# A nanobody against a coiled-coil protein, change by change

The target was a coiled coil domain-containing protein from a Verrucomicrobiales bacterium, possibly just one domain of it.

Target sequence: MEKDKAVAQLHKKIDKASRKIDELRLQTHLAKADAKTAFDKRVKTLEEQRNKLRNDIHHFQRNTSDAWEDLAEGCNSSWKELRTSLRNALNEYRSE

Starting nanobody: QVQLQESGGGLVQPGGSLRLSCAASGRTSGIYTMSWFRQAPGKEREFVATAYWDDGETFYADSVQGRFTVSRDNAKNTVYLQMNSLKPEDTAVYYCAILRRGSGGKSEVYWGQGTQVTVSS

A model of the two together, with the target as the first chain:
């Protein structure tokens, strides 16, 4: 896979996840019980993971060395972690 | 079906003020909150402020606390964002979002298309 294609695919994945994280942020404002603080902290963690991953993708994008595949694998690993965390949060906090 | 239209963006000097509006139309019953997000070039979209529709309680991101004020006009299904003491770092596309109760009682989120705010240094 070409580097530019790998970078574009990572940005597309994180863009989709970022929209769902924004929806979870909005849903924290419905929390009326003792769970509000924990929900807010969960969403903050997702936002931080997303921000870190986007920074890692930018570092990958700017890398000009022949060893870019290791950076790509690091980004893909971080993406899988974010995806799992996001799936768990969506299952826990959605009404459905 | 909810349509959101932001307005009031523009170019302003540092220290200046702008007032954004977001009008909701279509199926507007059941609004829980109306909120503002923003996205600066090269950055992730971030929460700015929210207003609860029923009692008007508000929440702000730390970066805008004390400078921005969100308010609502329930009769017009409109939320406002008064932005004072604007800084170059406030430059972004500002998005309105609604959280409402949809068909079947499930929560629904709707987003506007955004309005550009530019604070030139």
């Amino acid at each position: 896979m070409e580097k530019d294609k790998a970078v574009a695919q990572l940005h597309k994945k994180i863009d989709k996840a970022s929209r769902k994280i924004d929806e979870l942020r909005l849903q924290t404002h419905l929390a009326k019980a003792d769970a509000k603080t924990a929900f807010d902290k969960r969403v903050k963690t997702l936002e931080e993971q997303r921000n870190k991953l986007r920074n890692d993708i930018h570092h990958f994008q700017r890398n000009t060395s022949d060893a870019w595949e290791d950076l790509a694998e690091g980004c893909n690993s971080s993406w899988k972690e974010l995806r799992t965390s996001l799936r768990n949060a969506l299952n826990e906090y959605r009404s459905e | 079906q909810v349509q959101l239209q932001e307005s009031g963006g523009g170019l302003v000097q540092p220290g200046g003020s702008l007032r954004l509006s977001c009008a909701a139309s279509g199926r507007t019953s059941g609004i829980y909150t109306m909120s503002w997000f923003r996205q600066a070039p090269g950055k992730e979209r971030e929460f700015v402020a929210t207003a609860y529709w029923d009692d008007g309680e508000t929440f702000y991101a730390d970066s805008v606390q004390g400078r921005f004020t969100v308010s609502r006009d329930n009769a017009k299904n409109t939320v406002y964002l008064q932005m004072n003491s604007l800084k170059p770092e406030d430059t972004a596309v500002y998005y309105c979002a609604i959280l409402r109760r949809g068909s079947g009682g499930k929560s629904e989120v709707y987003w506007g298309q955004g309005t550009q705010v530019t604070v030139s240094s």

All structures and effects on binding described here are computed, and none has been tested experimentally. Numbering runs sequentially along each chain and follows no antibody scheme.

The starting design lay along a target helix, using its framework as well as its loops. Framework residues F37, F47 and W111 covered the target's D22, R25, L26 and H29, while the binder's R45 formed a salt bridge to target D22 and its E44 paired with target R50 and R54. From CDR2, T50, Y52 and F59 gathered around target H29. Y32 in CDR1 and L99 in CDR3 met target L30, and two more CDR3 residues, V109 and K106, reached target E23 and L26, and E96, respectively.

## 1. Y32K

The first candidate, Y32K in CDR1, was probably a better binder. The tyrosine had rested against target L30, whereas the flexible, charged lysine made no persistent contact in this model. The contacts don't explain the gain, though the ring was evidently dispensable. This became the working design.

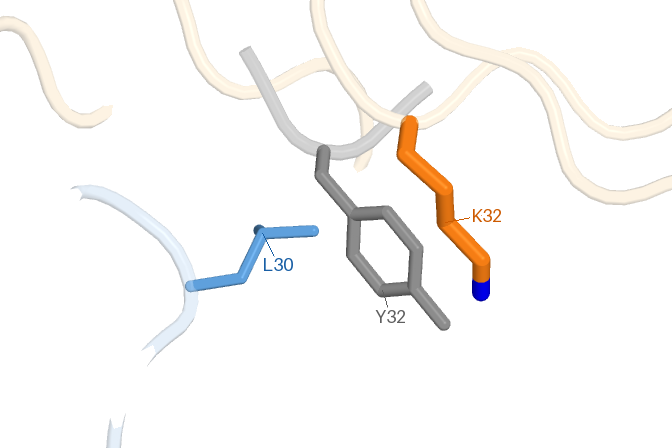
Y32K beside target L30, with the old side chain in gray, the new one in orange and target residues in blue. In every panel, a dashed line is a polar contact in that particular model; only those that persist from model to model count as bonds in the text.

## 2. S107H

In a word, the prediction for S107H in CDR3 was better. Serine had only grazed target Q27, but histidine packed against L30 and hydrogen-bonded to S95 in a target loop. Binder T50 also gained a hydrogen bond to target H29. A longer side chain able both to pack and to bond plausibly suited this mixed surface, and H107 was carried forward.

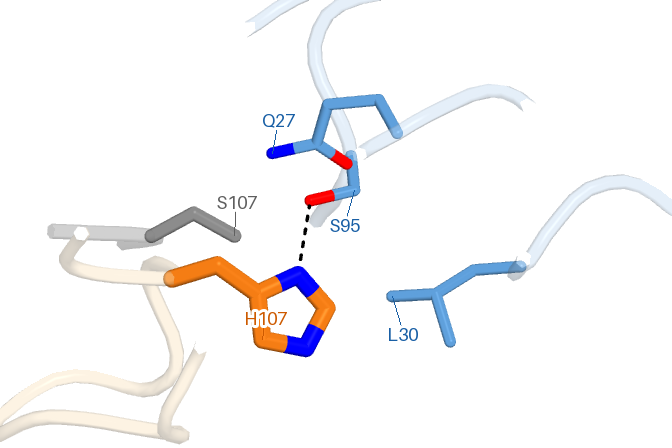
S107H with target Q27, L30 and S95.

## 3. L99H

The L99H candidate was predicted to perform far worse than the working design. In that design, this CDR3 leucine lay against target L26 and L30, which sit one helical turn apart and form a hydrophobic patch. With histidine, no reliable binding arrangement emerged. A flat, polar ring may be a poor partner for two leucines.

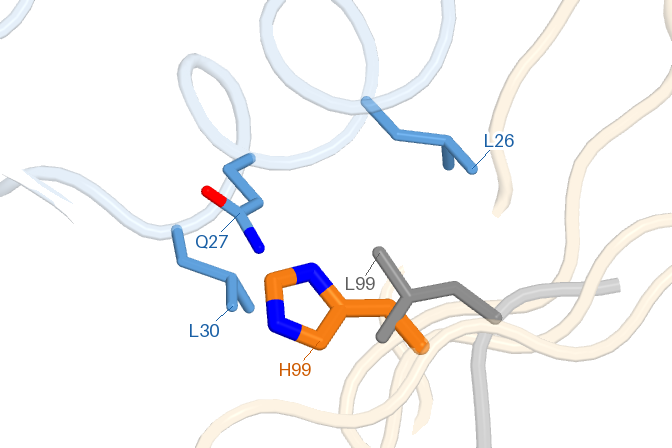
L99H with target L26, Q27 and L30.

## 4. T50N

T50N, in CDR2, likely gave a poorer binder. Threonine had both packed against target H29 and hydrogen-bonded to it, and asparagine kept only the packing. An amide can form hydrogen bonds too, but it holds its polar atoms farther from the backbone, which may have spoiled a close fit. T50 stayed.

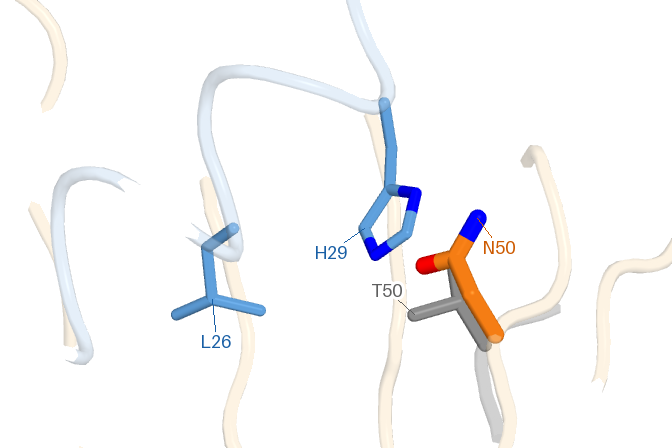
T50N with target L26 and H29.

## 5. L99F

There was reason to expect much weaker binding from L99F. Where leucine had nestled against target L26 and L30, phenylalanine left the complex without a dependable model. Since phenylalanine is thoroughly hydrophobic, the result suggested that size and shape mattered here as well.

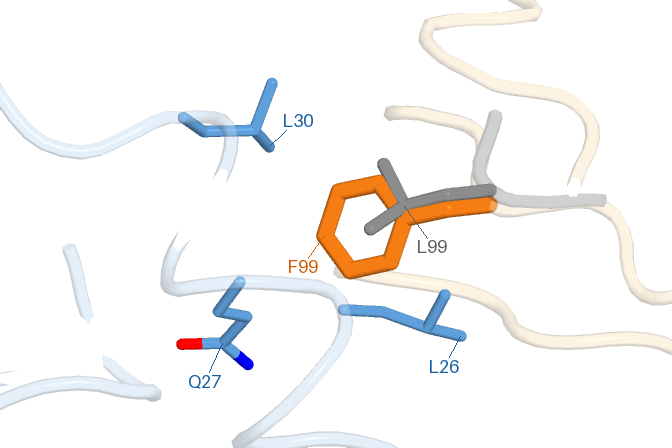
L99F with target L26, Q27 and L30.

## 6. L99Y

L99Y was probably a much worse binder. Again the nanobody could not be placed with confidence once the leucine facing target L26 and L30 was gone. Tyrosine adds a hydroxyl to an already bulky ring, and presumably fitted no better than the other aromatics.

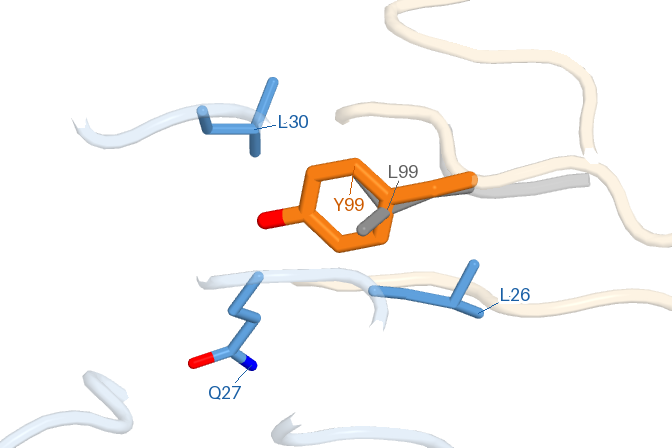
L99Y with target L26, Q27 and L30.

## 7. L99N

The computed verdict on L99N was far worse. Asparagine still touched target L30 but lost L26, and the hydrogen bond from binder T50 to target H29 disappeared. Asparagine is roughly leucine's shape but polar, so avoiding bulk was not enough. Together, the four replacements suggested a need for both leucine's shape and its hydrophobicity, and L99 remained.

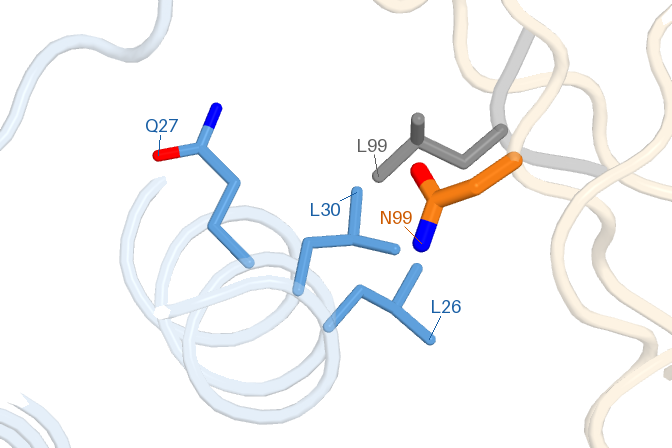
L99N with target L26, Q27 and L30.

## 8. K106F

Against the target, K106F in CDR3 was modelled as performing far worse than the working design. Lysine had lain against the target's acidic, C-terminal E96. Phenylalanine instead contacted target L24, Q27, L90, Y93 and R94, while binder H107 lost its hydrogen bond to target S95. The ring may have won its new neighbors by disturbing a more favorable arrangement, so touching more residues was no advantage. The lysine was kept.

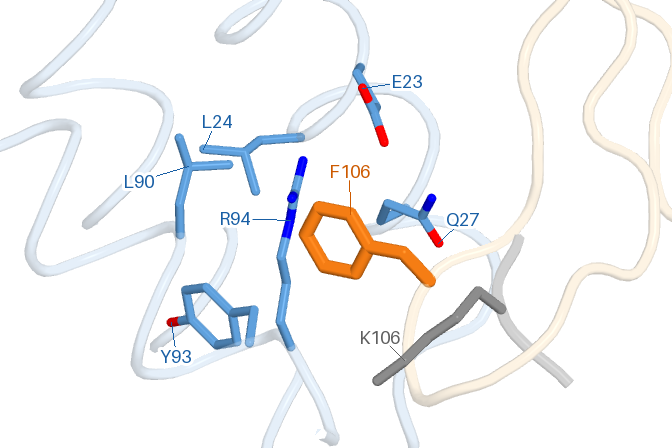
K106F with target E23, L24, Q27, L90, Y93 and R94, the old binder laid onto the new pose.

## 9. Y52L

Y52L in CDR2 likely made a far better binder. Tyrosine had packed on target H29 and hydrogen-bonded to its backbone, and leucine retained just the packing. Elsewhere, binder T33 gained contact with target L30 and binder F59 with target K36, while H107 let go of both L30 and S95 on the target. The smaller side chain perhaps let CDR1 and CDR2 settle more comfortably against the helix, outweighing the lost hydrogen bonds. L52 joined K32 and H107 in the working design.

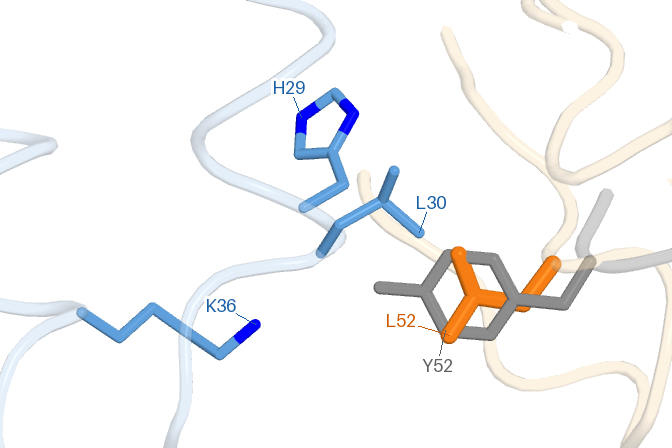
Y52L with target H29, L30 and K36.

## 10. S103R

S103R was expected to make binding neither stronger nor weaker. Neither serine nor arginine at this CDR3 position held a lasting contact with the target, so the added charge apparently had nothing to work on. The change was not adopted.

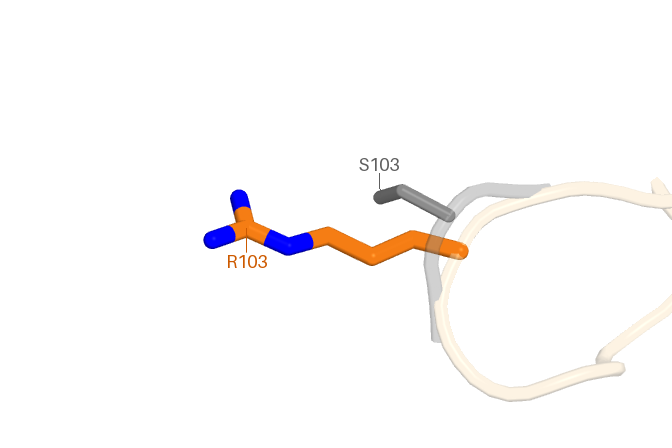
S103R, with no target residue close enough to be drawn.

## 11. T50L

T50L was probably a much poorer binder. Leucine still packed against target H29, but it could not supply threonine's hydrogen bond. Its neighbors suffered too: binder L52 lost target H29, and F59 lost target K36. The larger side chain may have pushed CDR2 out of its close fit.

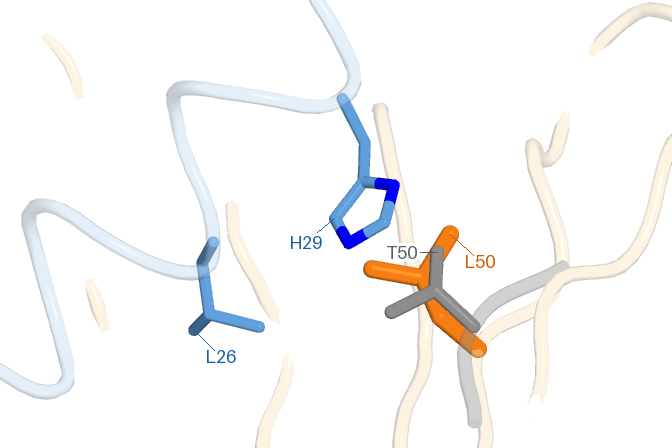
T50L with target L26 and H29.

## 12. S35Y

Put briefly, the prediction for S35Y in CDR1 was far worse. The small serine had made only glancing contact with target L26, and with tyrosine no convincing complex was obtained. A slight contact need not mean spare room, and the ring probably crowded the interface. S35 was retained.

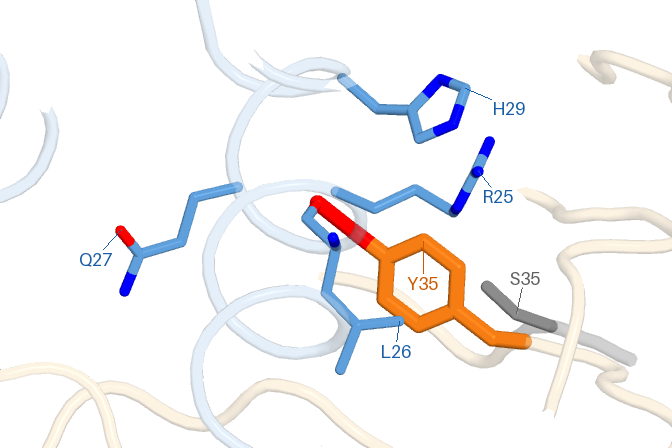
S35Y with target R25, L26, Q27 and H29.

## 13. T33S

The T33S candidate was predicted to perform on par with the working design. Removing a methyl group from this CDR1 residue ended its steady contact with target L30. That contact seemed to contribute little on its own, but there was no gain either, and threonine stayed.

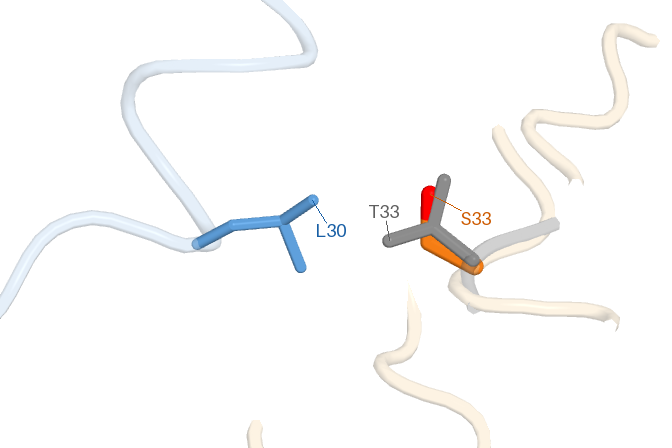
T33S beside target L30.

## 14. V109R

V109R, in CDR3, likely gave a far poorer binder. Valine had packed against target E23 and L26. Arginine might look like a partner for the nearby acidic D22 and E23, yet the model found no trustworthy placement. Most plausibly, a long, charged side chain could not replace compact hydrophobic cover over L26.

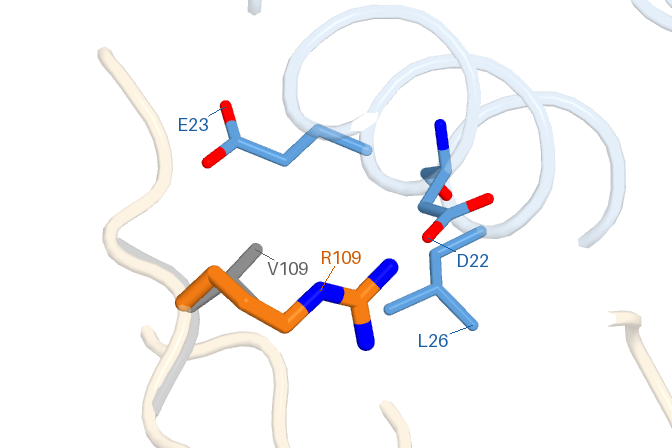
V109R with target D22, E23 and L26, the variant laid onto the earlier design's pose.

## 15. T33M

With T33M, binding was expected to stay about the same. Methionine reached beyond threonine's contact with target L30 to L26 and H29 as well. However, binder L52 lost its contact with H29 and L99 its contact with L30, so the longer side chain appeared to take over packing from its neighbors with no net benefit. The working design kept T33.

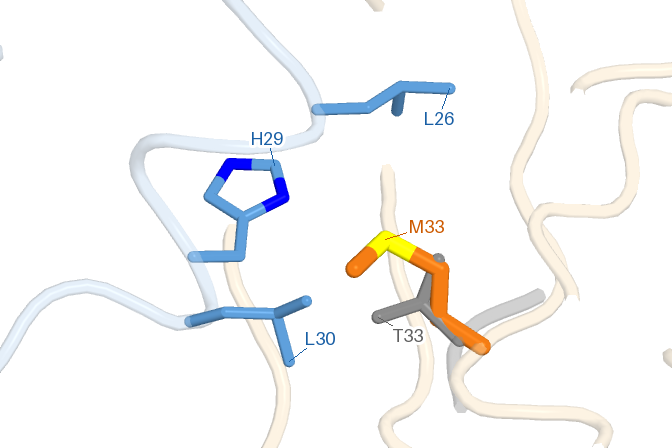
T33M with target L26, H29 and L30.

## 16. T50H

T50H was probably a far worse binder. Like threonine, histidine both packed on target H29 and hydrogen-bonded to it, and binder F37 gained contact with target R25. But the binder's F47, F59 and L99 lost target H29, K36 and L30, respectively. The hydrogen bond alone was therefore not enough. All three replacements for T50 were larger than threonine, which pointed to limited space as the common problem.

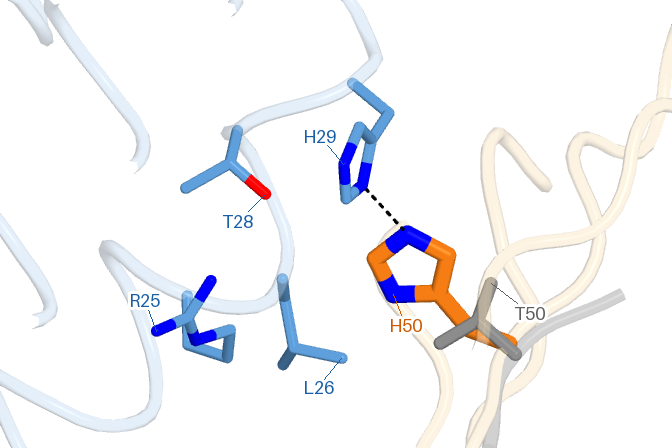
T50H with target R25, L26, T28 and H29.

## The resulting design

The best design was the ninth candidate, carrying Y32K, S107H and Y52L. It was predicted to bind far better than the starting nanobody, and its interface was modelled with confidence. In that model K32 did lie against target L30, while H107 had no steady contact, so the contacts seen when a change first appeared did not always last.

Final sequence: QVQLQESGGGLVQPGGSLRLSCAASGRTSGIKTMSWFRQAPGKEREFVATALWDDGETFYADSVQGRFTVSRDNAKNTVYLQMNSLKPEDTAVYYCAILRRGSGGKHEVYWGQGTQVTVSS

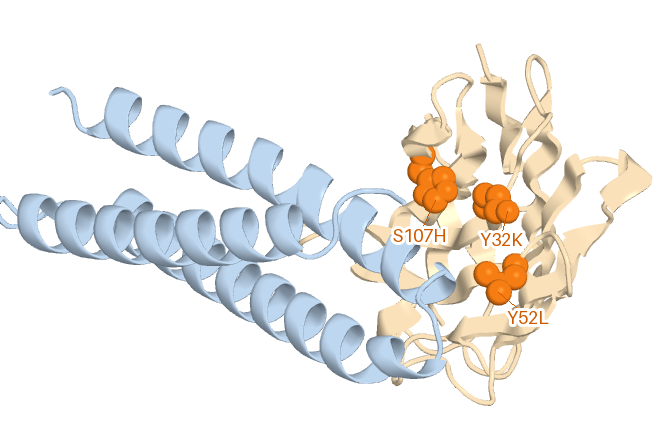
The whole final complex, with the target in pale blue, the binder in pale orange and the side chains that differ from the start as orange spheres.

## What this target wants from a binder

The predictions favor a close fit along the target helix from D22 to L30. The hydrophobic patch at target L26 and L30 is best met by aliphatic side chains of modest size: leucine at binder position 99 and valine at 109. Around target H29, they favor a small hydrogen-bonding threonine at binder position 50 and leucine over tyrosine at 52, flanked by F47 and F59.

The binder's framework completes the modelled interface, with F37 against target D22 and L26, W111 against D22, and salt bridges from R45 to target D22 and from E44 to target R50 and R54. These positions were never varied, so their importance rests on the contacts alone.

Lysine at binder position 32 and histidine at 107 each improved the prediction when introduced, while 33 and 103 tolerated the changes tried. The predictions argue against rings or polar groups at 99, anything larger than threonine at 50, tyrosine at 35, arginine at 109 and phenylalanine at 106. On this helix, they favor side chains that let their neighbors stay seated over those that merely touch more of the target.